# Mutating a nanobody against L-dopachrome isomerase

The target, L-dopachrome isomerase from Cucujiformia: MPYFCLETNVPDEKIPADLPAKLCEVMAESSAKPLDVCCASVTGGVKMSWGGNNEPAALATFVGLAAIGVIGVEENKKHTKAFTDYLTKSIGIRADRIYITFIDAKTSGLGSKGTTYHEIYGF

The starting binder, a nanobody: EVQLVESGGGLVQPGGSLTLSCAASGFTISDYIMAWYRQAPGKKRELVAFITSDGITNYMDSVKGRFTISRDNAKNSVYLQMNSLRAEDTAVYYCAALWLDPISLSWGQGTLVTVSS

The two are predicted to dock like this:
């Protein structure tokens, strides 16, 4: 945790097989978190329309915890730049055709190991 | 092995002050949330305060303005300054490291704080 989900109309055959691993590296650096706590998924070949056309585009979700300093006004600016720059470079999507939604999951809104972060932390 | 060792507890009169210390070993606290919890006799362990890796703090309502959590990453240590102590603050105080993945906590053995006349 944190994690990043990417949907794009870029065809699967044009998406590097290691893109999820590279997105974890981007995330670890922009979040100042160890690489081994980061998770990313990529779905290519999505039927997608933006602005009435099917040019390359991406819709992404970045989920984190504000309580640990990963989500916030300044943090999200840093994440947006890092992910946008990398996605433009790696799969050719224009910066103005990428949306990243940031979600503070809250400790009560995130589960792992059959429990919630709220149940374990008490906040 | 991860270890957290609390110190600084003791007997103090109402209105008094204590500083609790937590020395961490086996990991570097700089990237983690550190917290103080307490457990009064017959009660569940409850969060007192936490401090994020970048220094953002949070306190339970009953201790706001009286307690201050701080961290010293160079000394791998966390502190709880407790002022204006009340009888209701009597508890064993535990330092904790909060792990994100896998989700878990590591605890110290605790240090007893007794506030009584």
């Amino acid at each position: 945790m944190p994690y990043f989900c990417l949907e794009t109309n870029v065809p699967d055959e044009k998406i590097p097989a290691d893109l999820p691993a590279k997105l974890c590296e981007v995330m670890a650096e922009s979040s100042a978190k160890p690489l081994d706590v980061c998770c990313a998924s990529v779905t290519g070949g999505v039927k997608m329309s933006w602005g009435g056309n099917n040019e390359p585009a991406a819709l992404a979700t970045f989920v984190g915890l504000a309580a640990i300093g990963v989500i916030g006004v300044e943090e999200n600016k840093k994440h947006t730049k890092a992910f946008t720059d990398y996605l433009t470079k790696s799969i050719g999507i224009r910066a103005d055709r990428i949306y990243i939604t940031f979600i503070d999951a809250k400790t009560s809104g995130l589960g792992s190991k059959g429990t919630t972060y709220h149940e374990i932390y008490g906040f | 092995e991860v270890q957290l060792v609390e110190s600084g507890g003791g007997l103090v009169q109402p209105g008094g002050s204590l500083t609790l210390s937590c020395a961490a070993s086996g990991f570097t606290i700089s990237d983690y949330i550190m917290a103080w919890y307490r457990q009064a006799p017959g009660k569940k362990r409850e969060l007192v305060a936490f401090i994020t890796s970048d220094g953002i703090t949070n306190y339970m309502d009953s201790v706001k303005g009286r307690f201050t959590i701080s961290r010293d990453n160079a000394k791998n240590s966390v502190y709880l300054q407790m002022n204006s102590l009340r009888a209701e603050d009597t508890a064993v105080y535990y330092c904790a490291a909060l792990w994100l993945d896998p989700i878990s906590l590591s605890w110290g053995q605790g240090t007893l704080v007794t506030v009584s006349s």

The target site spans Ala32 to Val37, the Ala67 to Gly69 loop, and Ser112 to Phe123, where a helix presents Tyr117, Ile120 and Tyr121. Numbering is sequential along each chain, not by an antibody scheme. All structures and binding outcomes here come from prediction rather than measurement.

Each trial mutates the parent, meaning the best binder so far.

## Trial 1

Binder Ile56, in CDR2, has no steady contact with the target. Is predicted binding gained or reduced with I56L?

Prediction: Gained, and this design becomes the parent. Leu56 reaches target Ile68, probably because branching farther from the backbone suits that hydrophobic surface.

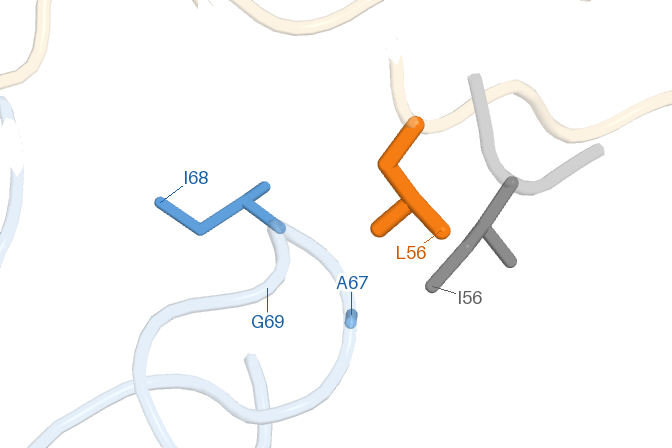
I56L beside target Ala67, Ile68 and Gly69, with the old side chain gray, the new one orange and target residues blue. Only one of the repeated predictions is pictured each time, with dashes for its possible hydrogen bonds; the text follows the consensus of the predictions, so the two can differ.

## Trial 2

Binder Thr52, in CDR2, rests against target Ile68. Does T52R make the nanobody a weaker predicted binder?

Prediction: Yes, weaker, so the parent stays. Arg52 keeps that contact and hydrogen-bonds to the backbone of target Ala66, but binder Leu56 loses Ile68. The long arginine may crowd its neighbour.

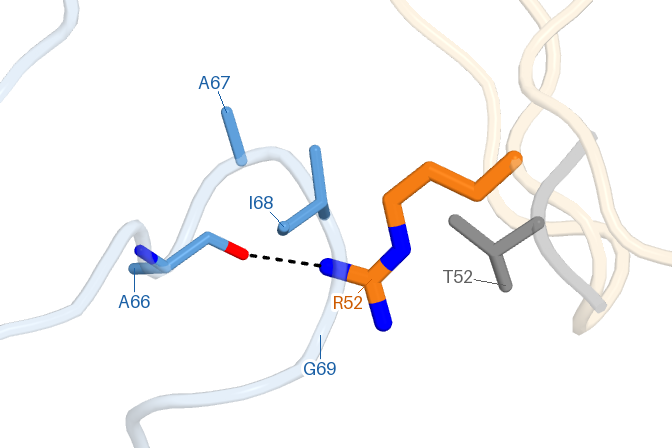
T52R with target Ala66 to Gly69.

## Trial 3

Binder Ile103, in CDR3, contacts target Ser112, Lys113, Tyr117 and Ile120, with a backbone hydrogen bond to Lys113. Does I103L strengthen modelled binding?

Prediction: No, it stays about the same, and the parent is kept. Leu103 retains the hydrogen bond and trades packing against Lys113 for target Tyr121, apparently an even exchange.

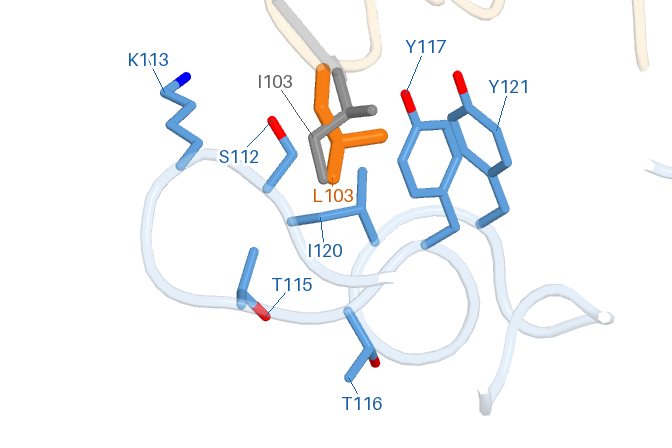
I103L among target Ser112, Lys113, Tyr117, Ile120 and Tyr121.

## Trial 4

Binder Pro102, in CDR3, only grazes target Lys113. Is P102E expected to increase affinity?

Prediction: No; a large decrease is expected, and the parent stays. Glu102 merely brushes target Tyr121, while binder Leu100 loses target Ile68 and binder Ile103 loses its backbone bond to Lys113. In this parent, the rigid proline may help position its neighbours.

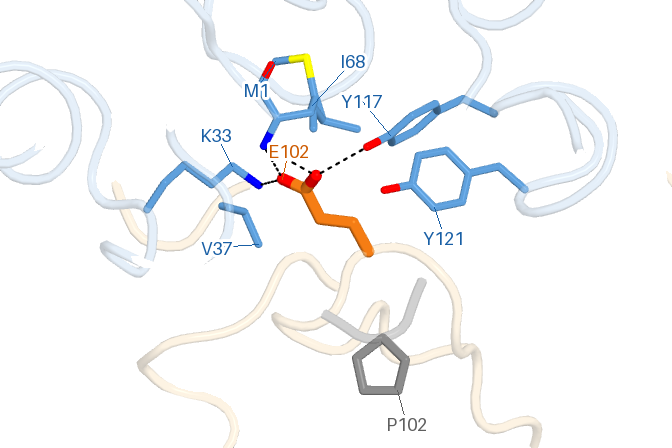
P102E, with the old binder laid onto the new pose, and target Ile68, Tyr117 and Tyr121.

## Trial 5

In CDR3, Asp101 touches target Val37, Ile103 lies between target Ser112, Lys113 and the helix, and Leu105 meets target Ile120 and Tyr121. Is predicted binding gained or reduced with D101S, I103L and L105V?

Prediction: Gained, and all three carry forward. Ser101 and Val105 keep the same partners, while Leu103 gains Tyr121 and loses Lys113. Binder Phe50 and Leu100 gain target Ile68 and Met1, respectively. Since I103L alone changes little, the smaller flanking residues may help the loop settle, though neither is tested separately.

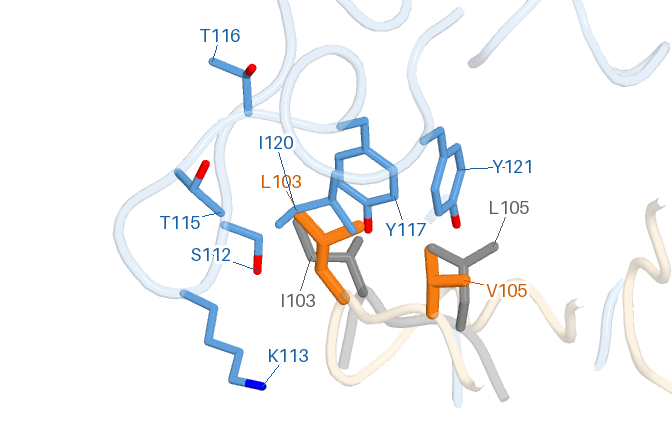
I103L and L105V with target Ser112, Tyr117, Ile120 and Tyr121.

## Trial 6

Binder Ser101 touches target Val37, Pro102 skims target Lys113, and Leu103 contacts target Ser112 and the helix. Do S101W, P102E and L103R make a weaker predicted binder?

Prediction: Yes, weaker, so none is kept. Trp101 adds target Asp36, Glu102 makes a backbone hydrogen bond to Lys113, and Arg103 hydrogen-bonds to Ser112 but leaves target Ile120 and Tyr121. Binder Leu100 loses target Met1, Val37 and its backbone bond to Tyr117. The new polar contacts probably cannot repay these losses.

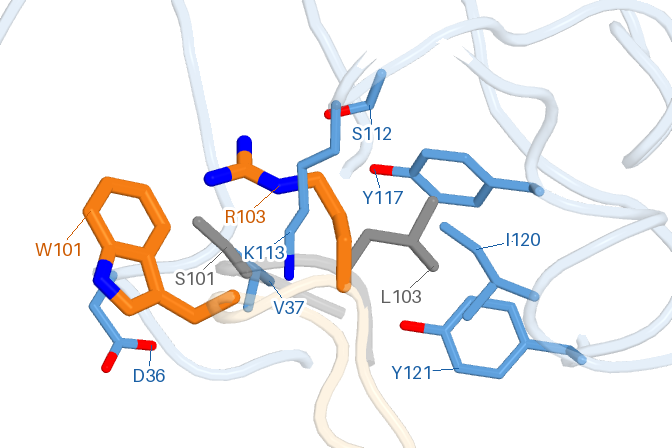
L103R and S101W with target Asp36, Val37, Ser112 and Tyr117.

## Trial 7

Binder Leu100, in CDR3, nestles against target Met1, Val37 and Ile68, with a backbone hydrogen bond to Tyr117. Does L100T strengthen modelled binding?

Prediction: No, it gets much weaker, and leucine stays. Thr100 makes only glancing contacts, and binder Leu56 and Ser101 lose Ile68 and Val37, respectively. Threonine seems too short and polar to span this hydrophobic patch.

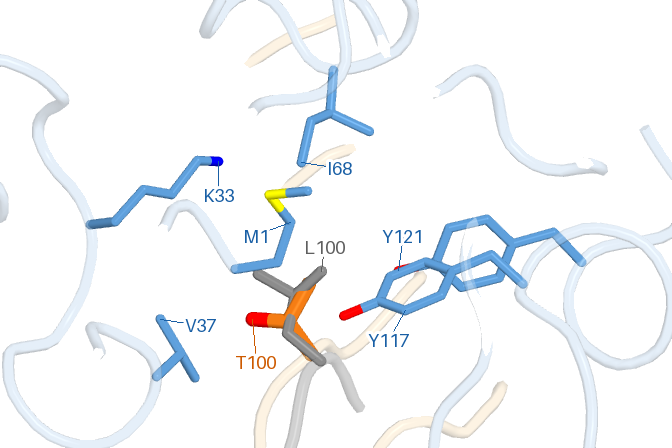
L100T among target Met1, Val37, Ile68 and Tyr117.

## Trial 8

Ser53 in CDR2 grazes target Ala32. In CDR3, Trp99 has a backbone hydrogen bond to target Tyr121, and Pro102 skims target Lys113. Are S53E, W99S and P102E expected to increase affinity?

Prediction: Yes, an increase is expected, and all three join the parent. Glu53 forms a salt bridge with target Lys33, Ser99 keeps the backbone bond, and Glu102 remains peripheral. Binder Ser101 gains a hydrogen bond to target Asp36 and binder Leu103 reaches Lys113, although binder Leu100 loses target Met1, Val37 and its bond to Tyr117. The charge pair plausibly helps but is not isolated. P102E, harmful alone earlier, appears tolerable in this setting.

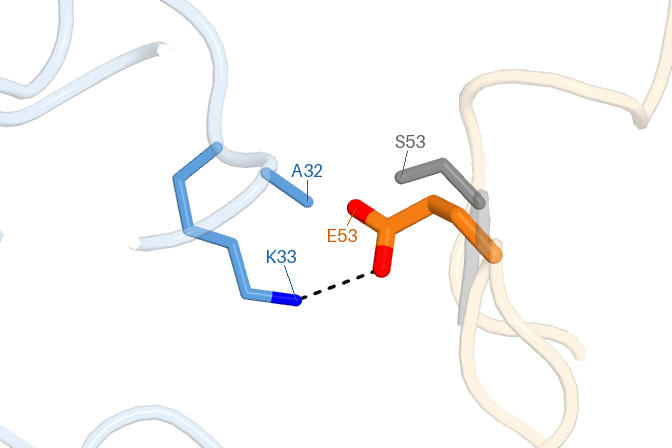
S53E beside target Ala32 and Lys33.

## Trial 9

In CDR3, Ser101 hydrogen-bonds to target Asp36, Glu102 grazes target Lys113, and Ser104 brushes target Ile120 and Tyr121. Is predicted binding gained or reduced with S101Y, E102Q and S104W?

Prediction: Reduced, so the parent stays. Tyr101 exchanges the hydrogen bond for packing against target Asp36 and Val37, and Trp104 hardly engages. Binder Gln102 and Leu100 gain backbone bonds, but Leu100 loses target Lys33 and binder Leu98 loses target Phe123. The bulky rings may shift the loop.

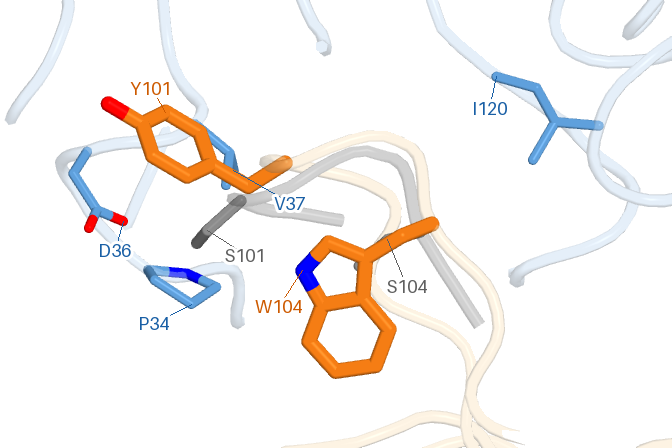
S101Y and S104W with target Pro34, Asp36, Val37 and Ile120.

## Trial 10

In CDR2, Leu56 touches target Ile68 and Asn58 skims target Ala67. Leu98 in CDR3 lies against target Tyr121 and Phe123. Do L56I, N58H and L98W make a weaker predicted binder?

Prediction: No, binding is essentially unchanged, and the parent stays. Ile56 meets target Gly69 instead, His58 remains marginal, and Trp98 keeps both aromatic partners. Binder Leu103 gains target Thr115, while binder Leu100 loses Ile68. Position 98 seems to accept a larger hydrophobe, though opposing effects could cancel.

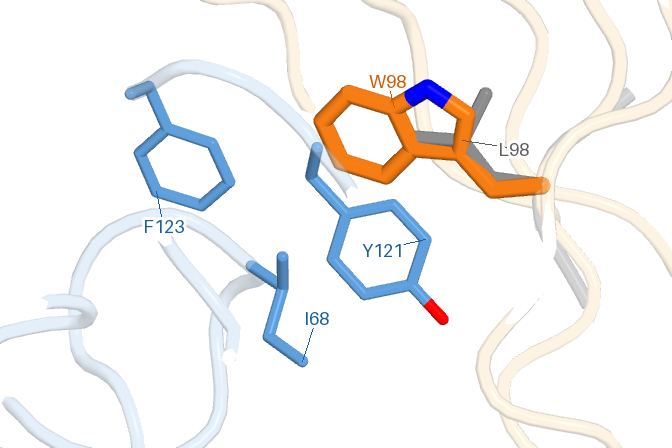
L98W with target Ile68, Tyr121 and Phe123.

## Trial 11

Binder Leu98 still spans the rings of target Tyr121 and Phe123. Does L98S strengthen modelled binding?

Prediction: No, it gets much weaker, and leucine stays. Ser98 reaches only Tyr121, while binder Phe50 and Leu103 lose target Ile68 and Ser112, respectively. A small polar side chain probably leaves the aromatic patch poorly covered.

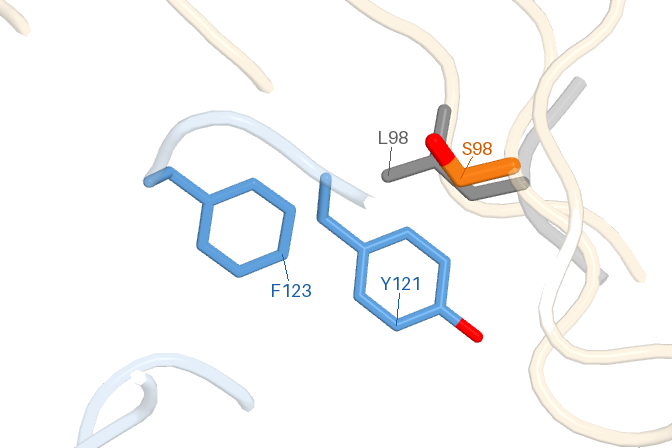
L98S beside target Tyr121 and Phe123.

## Trial 12

Ile29 in CDR1 has no steady target contact. Binder Ser99 has a backbone bond to target Tyr121, and binder Leu103 contacts target Ser112, Lys113 and the helix. Are I29V, S99Y and L103F expected to increase affinity?

Prediction: No; a decrease is expected, and none is kept. Val29 stays out of contact, Tyr99 keeps the bond, and Phe103 adds target Thr115. However, binder Leu100 and Val105 lose target Ile68 and Ile120, respectively, suggesting that the added bulk displaces neighbours.

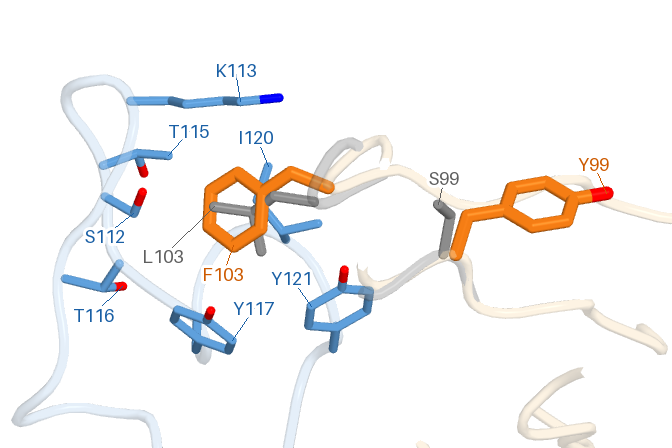
L103F and S99Y with target Thr115, Tyr117, Ile120 and Tyr121.

## Trial 13

Binder Val105 sits against target Ile120 and Tyr121. Is predicted binding gained or reduced with V105I?

Prediction: Neither; it is about the same, and valine stays. Ile105 has the same partners, so its extra carbon appears to add little.

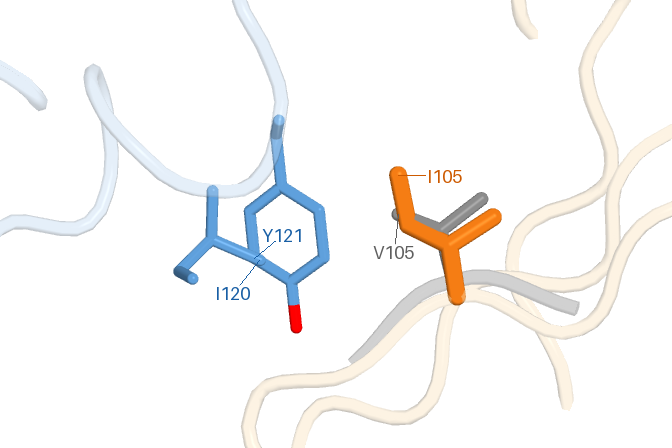
V105I beside target Ile120 and Tyr121.

## Trial 14

Binder Ile33, in CDR1, leans on target Ile68. Does I33D make a weaker predicted binder?

Prediction: Yes, weaker, so the parent stays. Asp33 trades Ile68 for a salt bridge with target Lys33. Binder Leu56 also loses Ile68, and binder Ser99 loses its bond to target Tyr121. Hydrophobic cover seems worth more here than a charge pair.

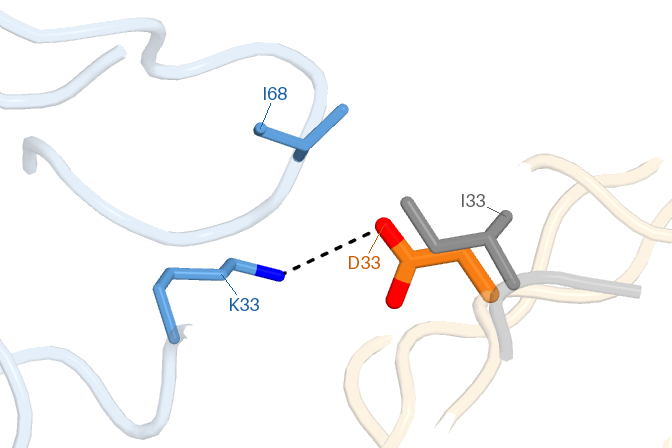
I33D with target Lys33 and Ile68.

## Trial 15

Binder Ser104 lightly touches target Ile120 and Tyr121. Does S104N strengthen modelled binding?

Prediction: No, it stays about the same, and serine is kept. Asn104 is equally peripheral, which probably explains why this polar swap matters little.

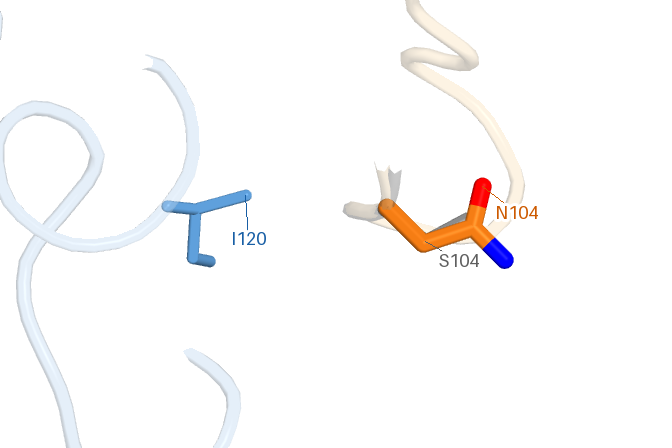
S104N near target Ile120.

## Trial 16

Binder Ile33 contacts target Ile68, Asp54 in CDR2 grazes target Ala32, and binder Leu98 spans target Tyr121 and Phe123. Are I33P, D54E and L98Q expected to increase affinity?

Prediction: No; a large decrease is expected, and the parent stays. Glu54 forms a salt bridge with target Lys33, but Pro33 has no steady contact, Gln98 loses Phe123, and binder Leu100 loses Lys33 and Ile68. Lost hydrophobic packing is the likely cause, though no single mutation can be blamed.

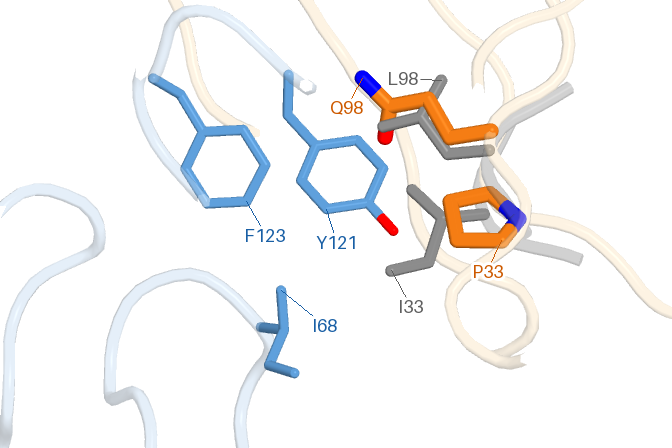
L98Q and I33P with target Ile68, Tyr121 and Phe123.

## Trial 17

Binder Phe50, in CDR2, contacts target Ala67, Ile68 and Phe123. Is predicted binding gained or reduced with F50L?

Prediction: Gained, and F50L joins the parent. Leu50 keeps only Phe123, binder Glu53 adds packing against target Lys33, and binder Leu56 moves from Ile68 to target Gly69. The contacts do not clearly explain the gain; perhaps the smaller residue lets CDR2 settle.

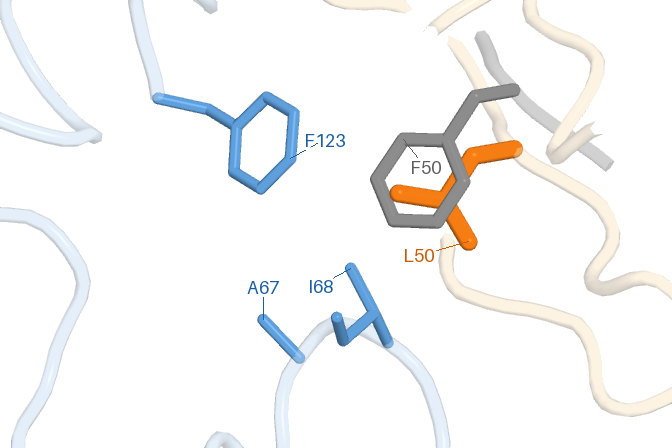
F50L with target Ala67, Ile68 and Phe123.

## Trial 18

Binder Glu53 pairs with target Lys33, Leu98 spans target Tyr121 and Phe123, and Ser104 brushes the target helix. Do E53Y, L98I and S104D make a weaker predicted binder?

Prediction: Yes, weaker, so none is kept. Tyr53 lies against target Ala32 and Lys33 and hydrogen-bonds to the Ala32 backbone, but the salt bridge is gone. Ile98 misses Phe123, and Asp104 stays marginal. Binder Glu102 gains a backbone bond, Ser99 loses its own, and Val105 leaves target Ile120. Losing the charge pair and Phe123 may both matter.

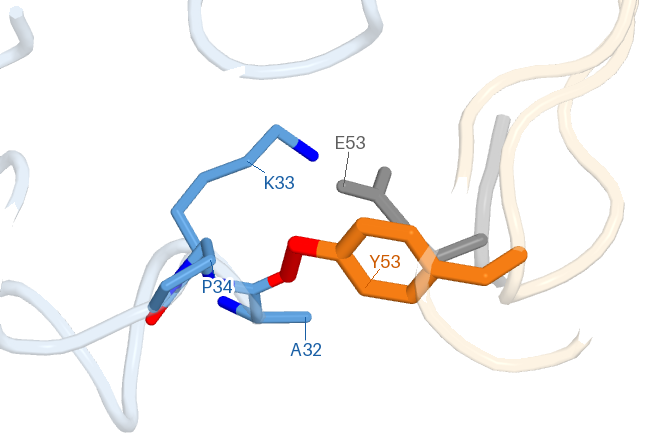
E53Y beside target Ala32, Lys33 and Pro34.

## Trial 19

Binder Glu102 only skims target Lys113. Does E102Q strengthen modelled binding?

Prediction: No, it stays about the same, and the parent is kept. Gln102 touches Lys113 just as lightly, suggesting that the charge contributes little.

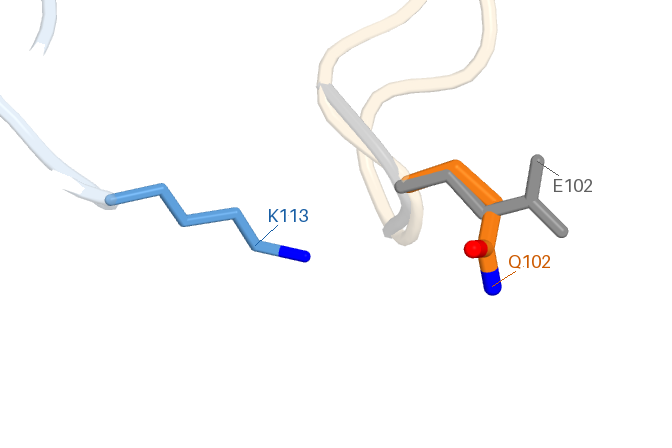
E102Q near target Lys113.

## What this target wants

The best design comes from trial 17. It carries F50L, S53E, I56L, W99S, D101S, P102E, I103L and L105V, has a confidently modelled interface, and is predicted to bind far better than the start.

Its sequence: EVQLVESGGGLVQPGGSLTLSCAASGFTISDYIMAWYRQAPGKKRELVALITEDGLTNYMDSVKGRFTISRDNAKNSVYLQMNSLRAEDTAVYYCAALSLSELSVSWGQGTLVTVSS

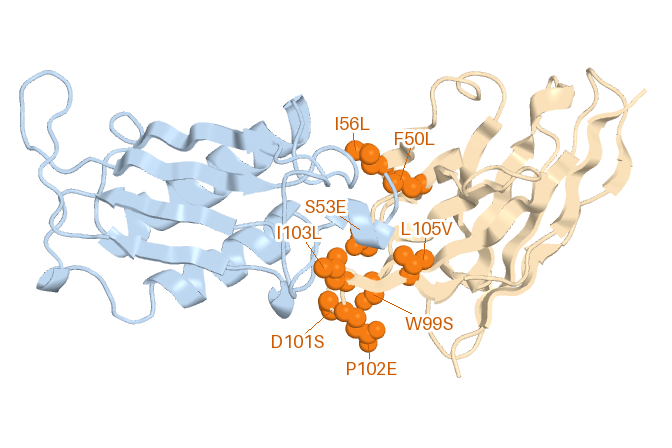
The whole final complex, target pale blue and binder pale orange, with side chains that differ from the start as orange spheres.

The predictions favor medium-sized hydrophobic side chains at the core. In CDR3, Leu98 covers target Tyr121 and Phe123, Leu100 reaches target Lys33, Ile68 and Tyr121, and Leu103 and Val105 line the target helix. Binder Ile33 and Thr52 cover target Ile68, binder Leu56 meets target Gly69, and binder Leu47 and Leu50 meet target Phe123.

Around this core, they favor binder Glu53 opposite target Lys33 and small serines at binder positions 99 and 101, although each arrives alongside other mutations. Binder Tyr37 and Ser99 hydrogen-bond to target Tyr121, and Ser101 to target Asp36. Binder positions 102 and 104 tolerate conservative polar swaps.

The predictions disfavor polar replacements at binder positions 33, 98 and 100, arginine at 52, and the combinations that add bulk across 99 to 104. A new hydrogen bond or salt bridge seldom makes up for lost packing against target Ile68, Tyr121 or Phe123.